Editing a nanobody against an OB domain

A phenylalanine on a β-strand stands in the middle of this site, flanked by other aromatic rings and by lysines. The target is an OB domain-containing protein, possibly just one domain of it, and the binder is a nanobody.

Target sequence: MFTSRFVAYKLEIKDIEGAEWKENKAVINGLEVVRARVMGTVVQVKKGPGFCFLTIDDETGVIGVKGFGDEVELLERIREGDIIDVIGKLKRYEERCYISPEIVRVIRNPNWYVLRKLELMRRVEVKPVEVAEEYIVDEEKRKELIRIIKELDEGEGAEFESIRKKLKLSEKGLEELLFSLLKDGFIYEPKPRRYKVLE

Starting nanobody: QVQLQESGGGLVQAGGSLRLSCAASGSISGADALGWYRQAPGKQRELVAAIYLGVYISYANSVKGRFTISRDNAANTVYLQMNSLKPEDTAVYYCNVIIFDPGGPFPDYWGQGTQVTVSS

Modelled complex:
């Protein structure tokens, strides 16, 4: 009936640490979990040519986020102390679990971290939360939007219609992506209909 | 804890080949990064080739198509096959192993280096 290749589960690190491993796939609460979504504070960073490794701490445990090659771009601007929301594949290498990152957001508004914690605490049972395929696709569009805003910003922010033409999006489609980035604290609107990446 | 020893360096004419070996005193199968670096006189140490998490391979642009990194976990050995050598490949070549344990120490293991000299 359905494919699960783009589904990611919101989890605490302790849920991942408690996973059973069956044929090199994580099983958490009876579900095969290919992708996880984890929010935590970056407590360690190690970089080199061609790699960037992070440790994140969500107050229930610590886990590595390991990027290589073109995945380094996802991680290279992240610093110790940042709060990040990571979507990626759960993998195990020599009995150690890590996240292979696919989408990484720096959370600049700490209220979103508090909301994630409250969301996870209110569950009657510990269950993974599904993330729909459209969310993963939207994250690729969000990354591209951030890049275009930086490219078009000549000092006072990138203008809405210039962004829309470059991305070939409908007015509504672009408004929704911009709102998502504004809400998550990646960009701001210094002037009406002009957008600038937060640094 | 892990000791690395390089071998296989030496003097070779341009266009020649060498195979470098890096023997480890312990298992390298769990290493997050296995790599070869080089340092020419007066220059900074630079990455030549690396294997990440046993599967991801990266090469410096200057050596792509000429050099091949590989490993033998049973022998705890990392190799660098260097073909079509050029005088600008002249350097001390170092083996590197990185183990990244979240929440623990991040040991960075280096060998003593082996000299490669390519004459014109």
């Amino acid at each position: 009936m359905f494919t699960s290749r783009f589904v990611a589960y919101k989890l605490e690190i302790k849920d991942i640490e408690g996973a059973e491993w069956k044929e090199n796939k994580a099983v958490i609460n009876g579900l095969e979990v290919v992708r996880a979504r984890v929010m935590g504070t970056v407590v360690q960073v190690k970089k080199g040519p061609g790699f960037c490794f992070l440790t994140i701490d969500d107050e229930t445990g610590v886990i590595g986020v390991k990027g290589f090659g073109d995945e380094v771009e996802l991680l290279e601007r992240i610093r110790e102390g940042d709060i990040i929301d990571v979507i990626g594949k759960l993998k195990r290498y020599e009995e150690r679990c890590y996240i292979s990152p696919e989408i990484v957001r720096v959370i600049r508004n700490p209220n979103w971290y508090v909301l994630r914690k409250l969301e996870l605490m209110r569950r009657v049972e510990v269950k993974p939360v599904e993330v729909a395929e459209e969310y993963i696709v939207d994250e690729e569009k969000r990354k591209e939007l951030i890049r275009i805003i930086k490219e078009l910003d000549e000092g006072e922010g990138a203008e809405f219609e210039s962004i829309r033409k470059k991305l070939k999006l409908s007015e509504k489609g672009l408004e929704e992506l911009l709102f998502s980035l504004l809400k998550d604290g990646f960009i701001y609107e210094p002037k009406p209909r002009r957008y600038k990446v937060l640094e | 804890q892990v000791q690395l020893q390089e071998s296989g360096g030496g003097l070779v004419q341009a266009g020649g080949s060498l195979r470098l070996s890096c023997a480890a005193s312990g298992s390298i199968s769990g290493a997050d990064a296995l790599g070869w670096y080089r340092q020419a006189p007066g220059k900074q140490r630079e990455l030549v080739a690396a294997i990440y998490l046993g599967v991801y391979i990266s090469y410096a642009n200057s050596v792509k198509g000429r050099f091949t990194i590989s490993r033998d976990n049973a022998a705890n050995t990392v190799y660098l096959q260097m073909n079509s050598l050029k005088p600008e490949d002249t350097a001390v070549y170092y083996c590197n192993v990185i183990i990244f344990d979240p929440g623990g120490p991040f040991p960075d293991y280096w060998g003593q280096g082996t000299q490669v000299t390519v004459s014109s």

Numbering runs sequentially along each chain, with no antibody scheme. That phenylalanine is target F53, and binder D32 and F100 start out against it. All structures and binding changes here are computed predictions, not observations.

Q: Would the P102R variant, edited in CDR3, be predicted to bind more weakly than the running best, our starting design, or more strongly?

A: More weakly, most likely. Binder P102 rests against target T55 and I63, whereas arginine yields no reliable pose. A long, charged chain probably suits this spot less than a compact ring that stiffens the loop.

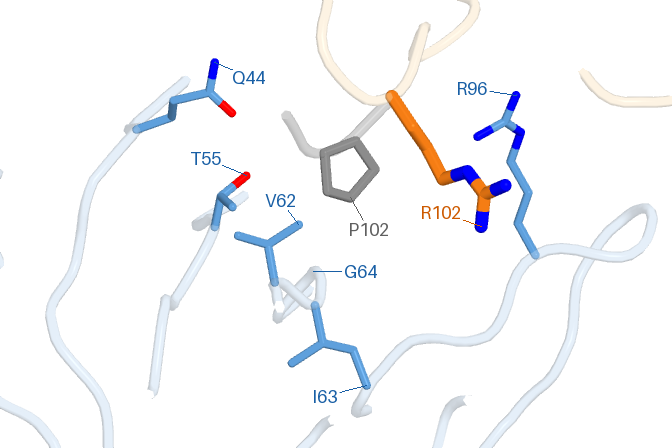
P102R overlaid on the earlier pose near target T55 and I63, with the old side chain gray, the new one orange and target residues blue. Here and below, any dashes link polar atoms that lie close in one sampled model; the discussion ignores those that don't recur across predictions.

Q: Should the P102V variant be considered a predicted downgrade from the running best?

A: Yes, a downgrade. Proline's fit against target T55 and I63 gives way to an uncertain pose. Valine is also small and nonpolar, which suggests that proline's shape or backbone restraint matters.

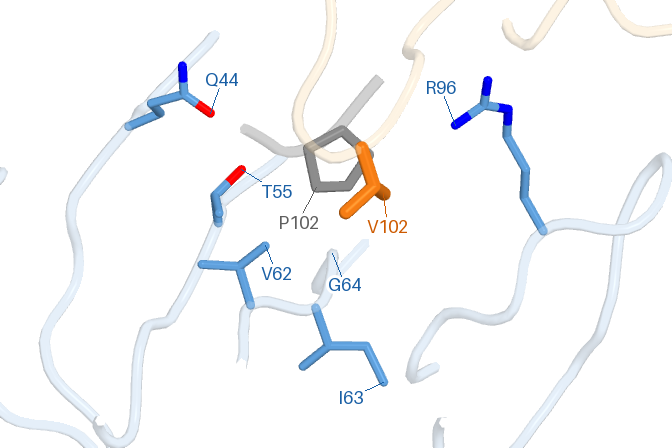
P102V overlaid on the earlier pose near target T55 and I63.

Q: Is it correct to say that the D108I variant, in CDR3, is predicted to outperform the running best?

A: Incorrect; it underperforms. Binder D108 only grazes target K46, and the isoleucine variant cannot be placed with confidence. Even a loosely held negative charge may help beside a lysine.

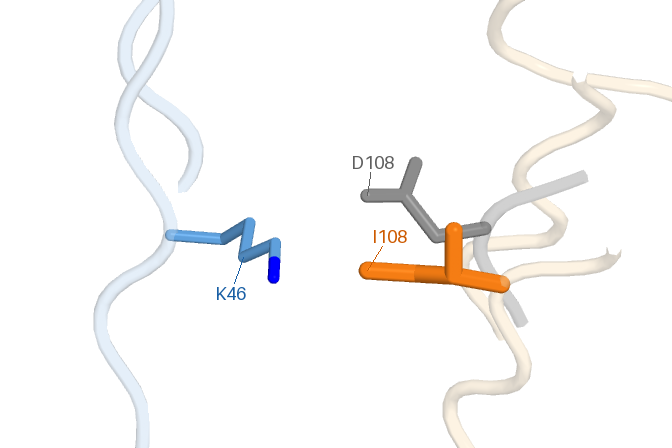
D108I near target K46.

Q: Does the L53F variant, in CDR2, retain, exceed or fall short of the predicted binding of the running best?

A: It falls short. Binder L53 nestles among target K66, F68, Y93 and Y98, while phenylalanine gives no dependable pose. A larger, rigid ring may be hard to fit among these aromatics.

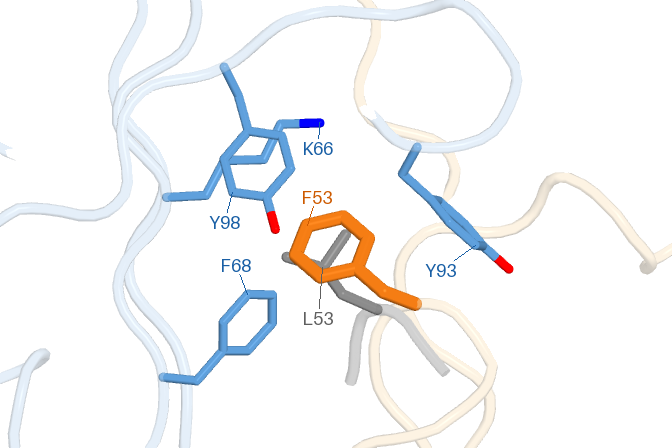
L53F among target K66, F68, Y93 and Y98.

Q: Would the G30F variant, in CDR1, be expected to bind more weakly than the running best, or more strongly?

A: Probably neither; they are roughly equal. Binder G30 brushes target Y93 and E94. Phenylalanine leans on E94 and makes a backbone hydrogen bond to target R96, yet the added contact brings no evident gain, so glycine stays.

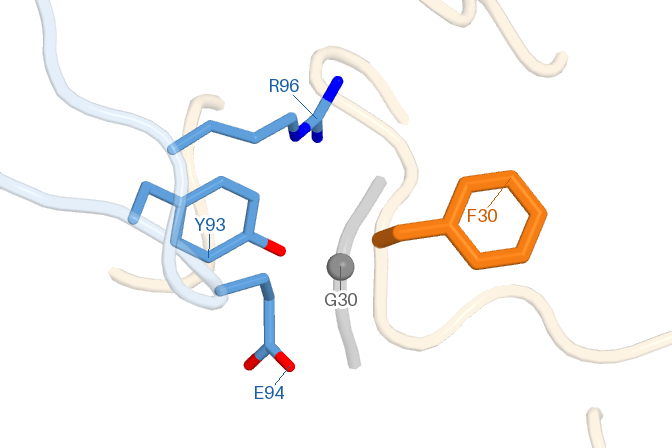
G30F beside target Y93, E94 and R96.

Q: Does the I98P variant, in CDR3, count as a predicted downgrade from the running best?

A: Yes, it does. Binder I98 lies against target F51, and proline leaves the pose unresolved. Lacking a backbone NH, proline may disturb the base of the loop.

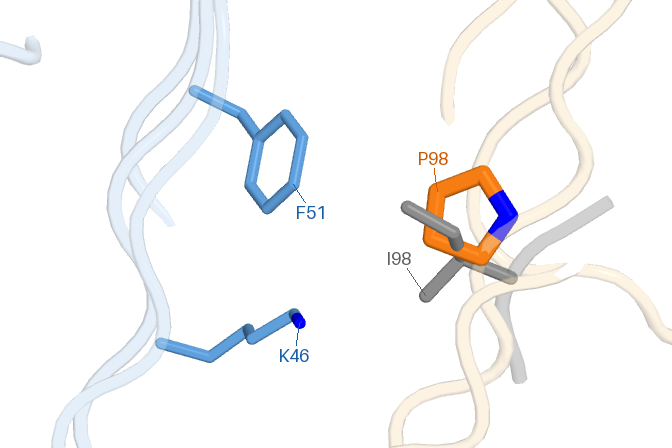
I98P near target K46 and F51.

Q: Is it correct that the F100M variant, in CDR3, is predicted to outperform the running best?

A: Incorrect; it underperforms. Binder F100 presses against target F53, L54 and K66, but methionine finds no convincing placement. A flexible nonpolar chain seems a poor substitute for a flat ring.

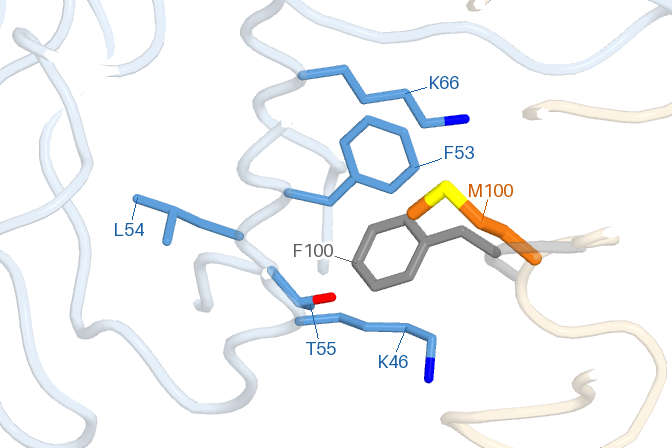
F100M overlaid on the earlier pose near target F53, L54 and K66.

Q: Does the F100Y variant retain, exceed or fall short of the running best's predicted binding?

A: It falls short. Tyrosine keeps the ring that meets target F53, L54 and K66, yet no trustworthy pose emerges. Its hydroxyl may lack room or a polar partner.

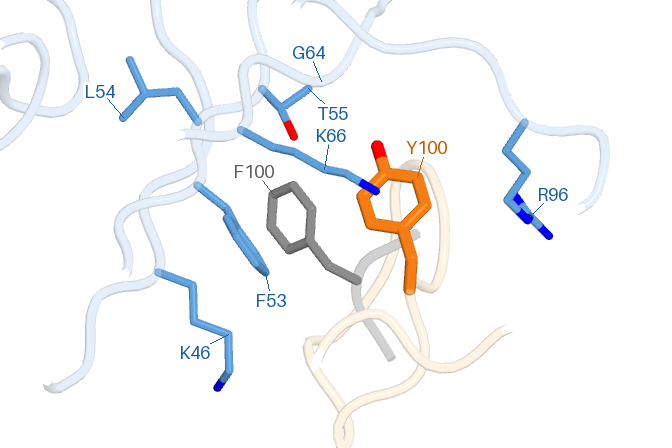
F100Y overlaid on the earlier pose near target F53, L54 and K66.

Q: Would the F106L variant, in CDR3, be predicted to bind more weakly than the running best, or more strongly?

A: More strongly, most likely, and it becomes the running best. Binder F106 touches target Q44 and K46, while leucine keeps only Q44. Less bulk may free the lysine for other partners: in this design and its successors, K46 meets binder F100 and forms a salt bridge with binder D108.

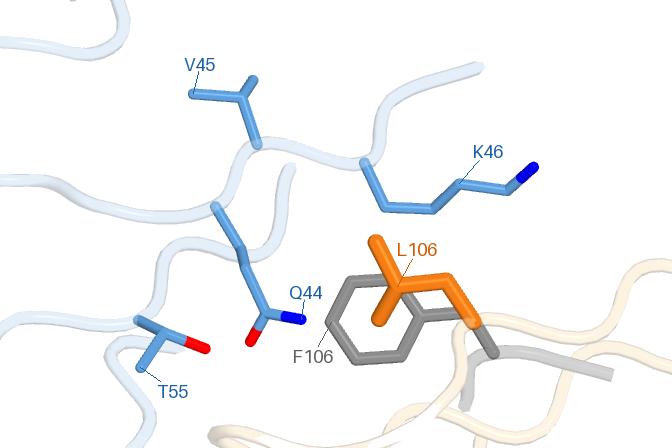
F106L beside target Q44 and K46.

Q: Should the G103L variant, in CDR3, be considered a predicted downgrade from the running best?

A: Yes, a large one. The backbone of binder G103 hydrogen-bonds to target Q44, and leucine leaves the pose in doubt. That close approach may need glycine's small size or unusual backbone angles.

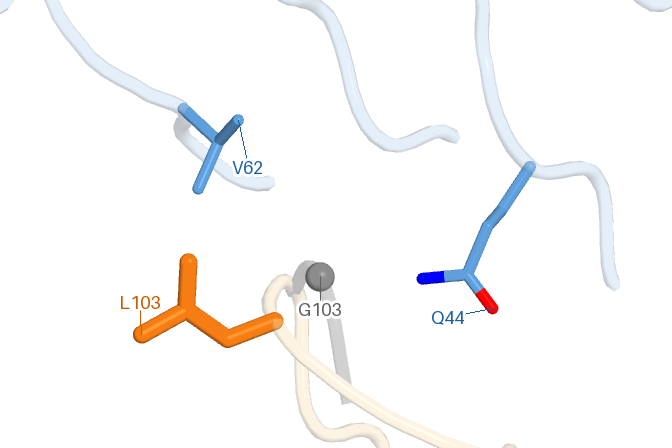
G103L near target Q44 and V62.

Q: Is it correct that the F100G variant is expected to outperform the running best?

A: Incorrect; it underperforms badly. Binder F100 now contacts target K46, F53, L54 and T55, with a backbone hydrogen bond to target R96. Glycine gives no credible pose, presumably because removing the ring hollows out the interface.

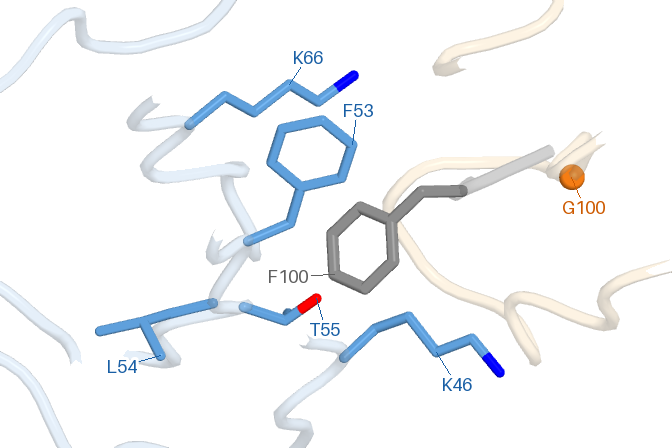
F100G overlaid on the earlier pose near target K46, F53, L54 and T55.

Q: With F106L in place, does the F100Y variant retain, exceed or fall short of the running best's predicted binding?

A: It falls far short. Phenylalanine's seat against target K46, F53, L54 and T55 again gives way to an unreliable pose. Together with methionine and glycine, this points to a need for a plain aromatic ring.

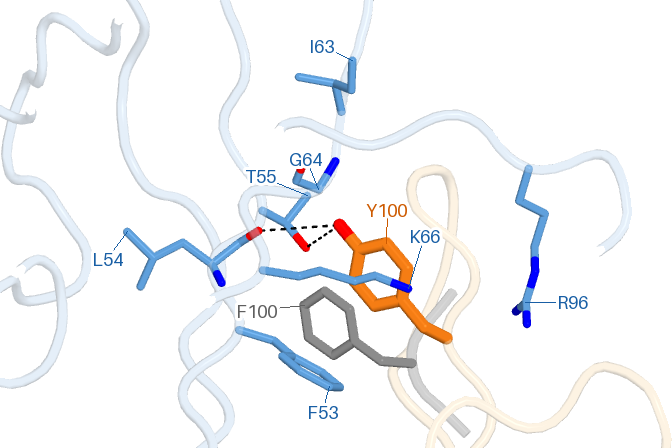
F100Y near target F53, L54 and T55.

Q: Would the V55G variant, in CDR2, be expected to bind more weakly than the running best, or more strongly?

A: More strongly, most likely, so the edit is carried forward. Neither residue holds a steady target contact. Elsewhere, binder S29 gains a hydrogen bond to target E94, and binder Y56 shifts from target F68 to G69. Binder A31 loses its backbone hydrogen bond to target Y93, and binder L53 leaves target K66. Glycine may let CDR2 resettle, but these exchanges do not clearly explain the gain.

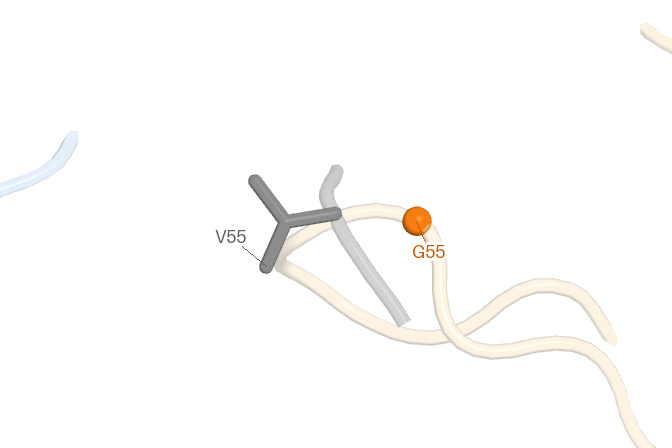
V55G, with no target residue close enough to be drawn.

Q: With F106L and V55G in place, is the P102V variant a predicted downgrade from the running best?

A: Yes, a steep one. Proline contacts target T55, I63 and G64; valine keeps T55 and I63 and trades G64 for V62, while binder L106 picks up target K46. So modest a change hardly explains the drop, which again suggests that proline shapes the loop.

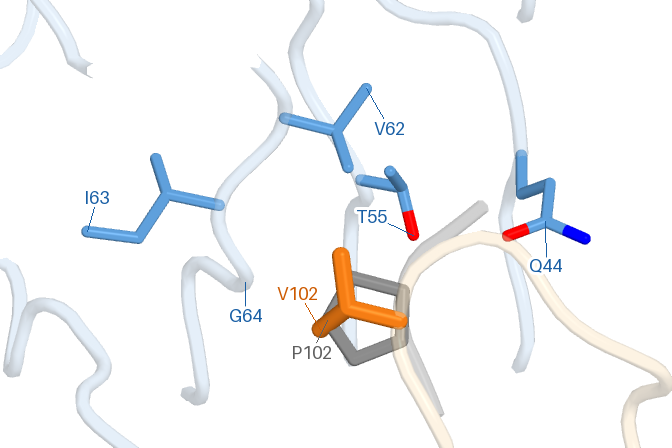
P102V beside target T55, V62, I63 and G64.

Q: Is it correct that the I98V variant is predicted to outperform the running best?

A: Correct; it does, and it takes over as the running best. Binder I98 touches target K46 and F51, and valine keeps only F51. Meanwhile binder A33 reaches F51, and binder framework residue Y37 meets target P49. Trimming a carbon may let the surfaces close up while preserving the ordinary backbone that proline lacks.

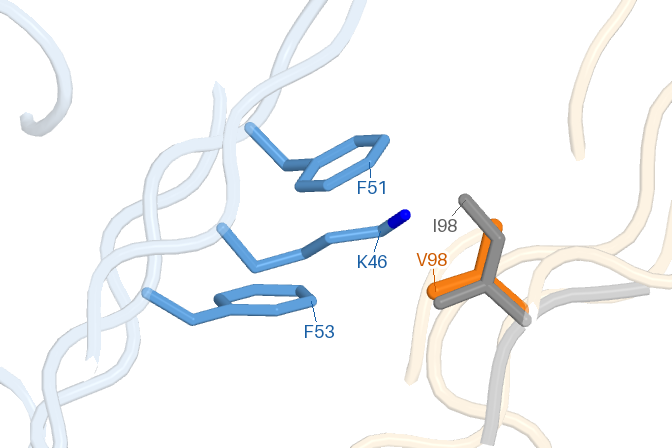
I98V beside target K46, F51 and F53.

Q: Does the D108L variant retain, exceed or fall short of the running best's predicted binding?

A: It falls far short. Binder D108 forms a salt bridge with target K46, which leucine cannot make, and no firm pose results. As with isoleucine, losing the charge is the likely cost.

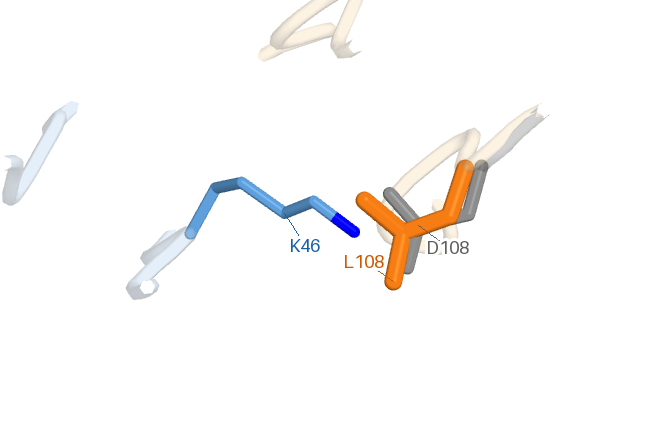
D108L overlaid on the earlier pose near target K46.

Q: Would the G104N variant, in CDR3, be predicted to bind more weakly than the running best, or more strongly?

A: Probably neither; they are about level, and glycine stays. Binder G104 makes a backbone hydrogen bond to target Q44. Asparagine has no lasting contact, and binder L106 also leaves Q44. The contacts do not explain why these losses are tolerated.

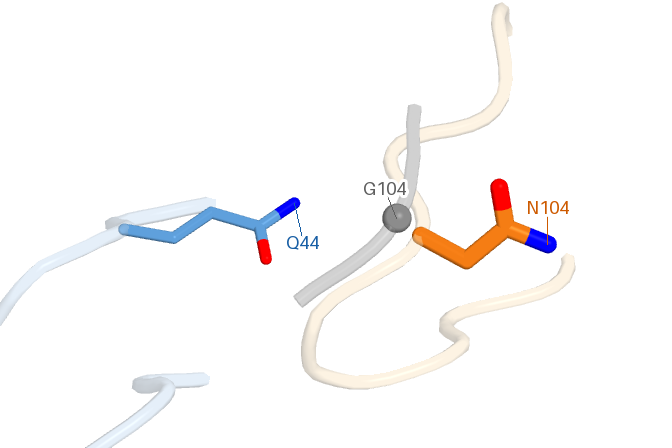
G104N near target Q44.

The best design overall carries V55G, I98V and F106L. It is predicted to bind far better than the start, with a confidently modelled interface.

Final sequence: QVQLQESGGGLVQAGGSLRLSCAASGSISGADALGWYRQAPGKQRELVAAIYLGGYISYANSVKGRFTISRDNAANTVYLQMNSLKPEDTAVYYCNVVIFDPGGPLPDYWGQGTQVTVSS

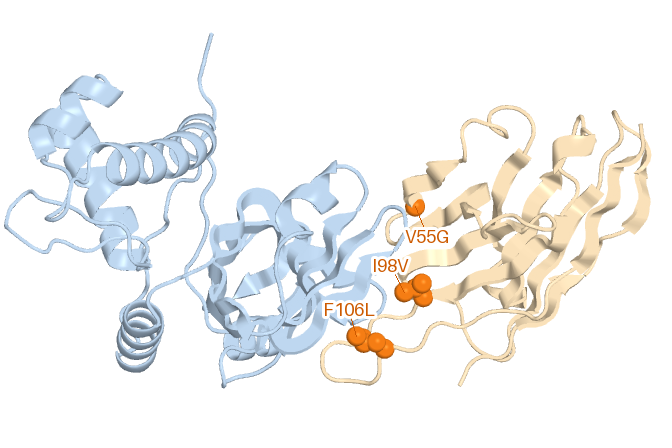
The final complex, with the target pale blue, the binder pale orange and side chains that differ from the start as orange spheres.

What does this target want from a binder? The predictions favor phenylalanine at binder position 100 against target F53 and L54, proline at 102 against target T55 and I63, glycine at 103 for a backbone hydrogen bond to target Q44, and a negative charge at 108 facing target K46. Leucine at binder position 53 suits the aromatic cluster of target F68, Y93 and Y98. The binder's D32 salt bridge to target K66 and its Y52 hydrogen bond to the target P49 backbone persist from start to finish, though neither is tested by an edit.

Around that core, the predictions favor modest trimming of the binder: valine at 98 against target F51, leucine at 106 against target Q44, and glycine at 55. They disfavor replacing F100 or P102, even with similar residues, adding bulk at 53 or 103, putting proline at 98, and swapping the charge at 108 for a nonpolar side chain.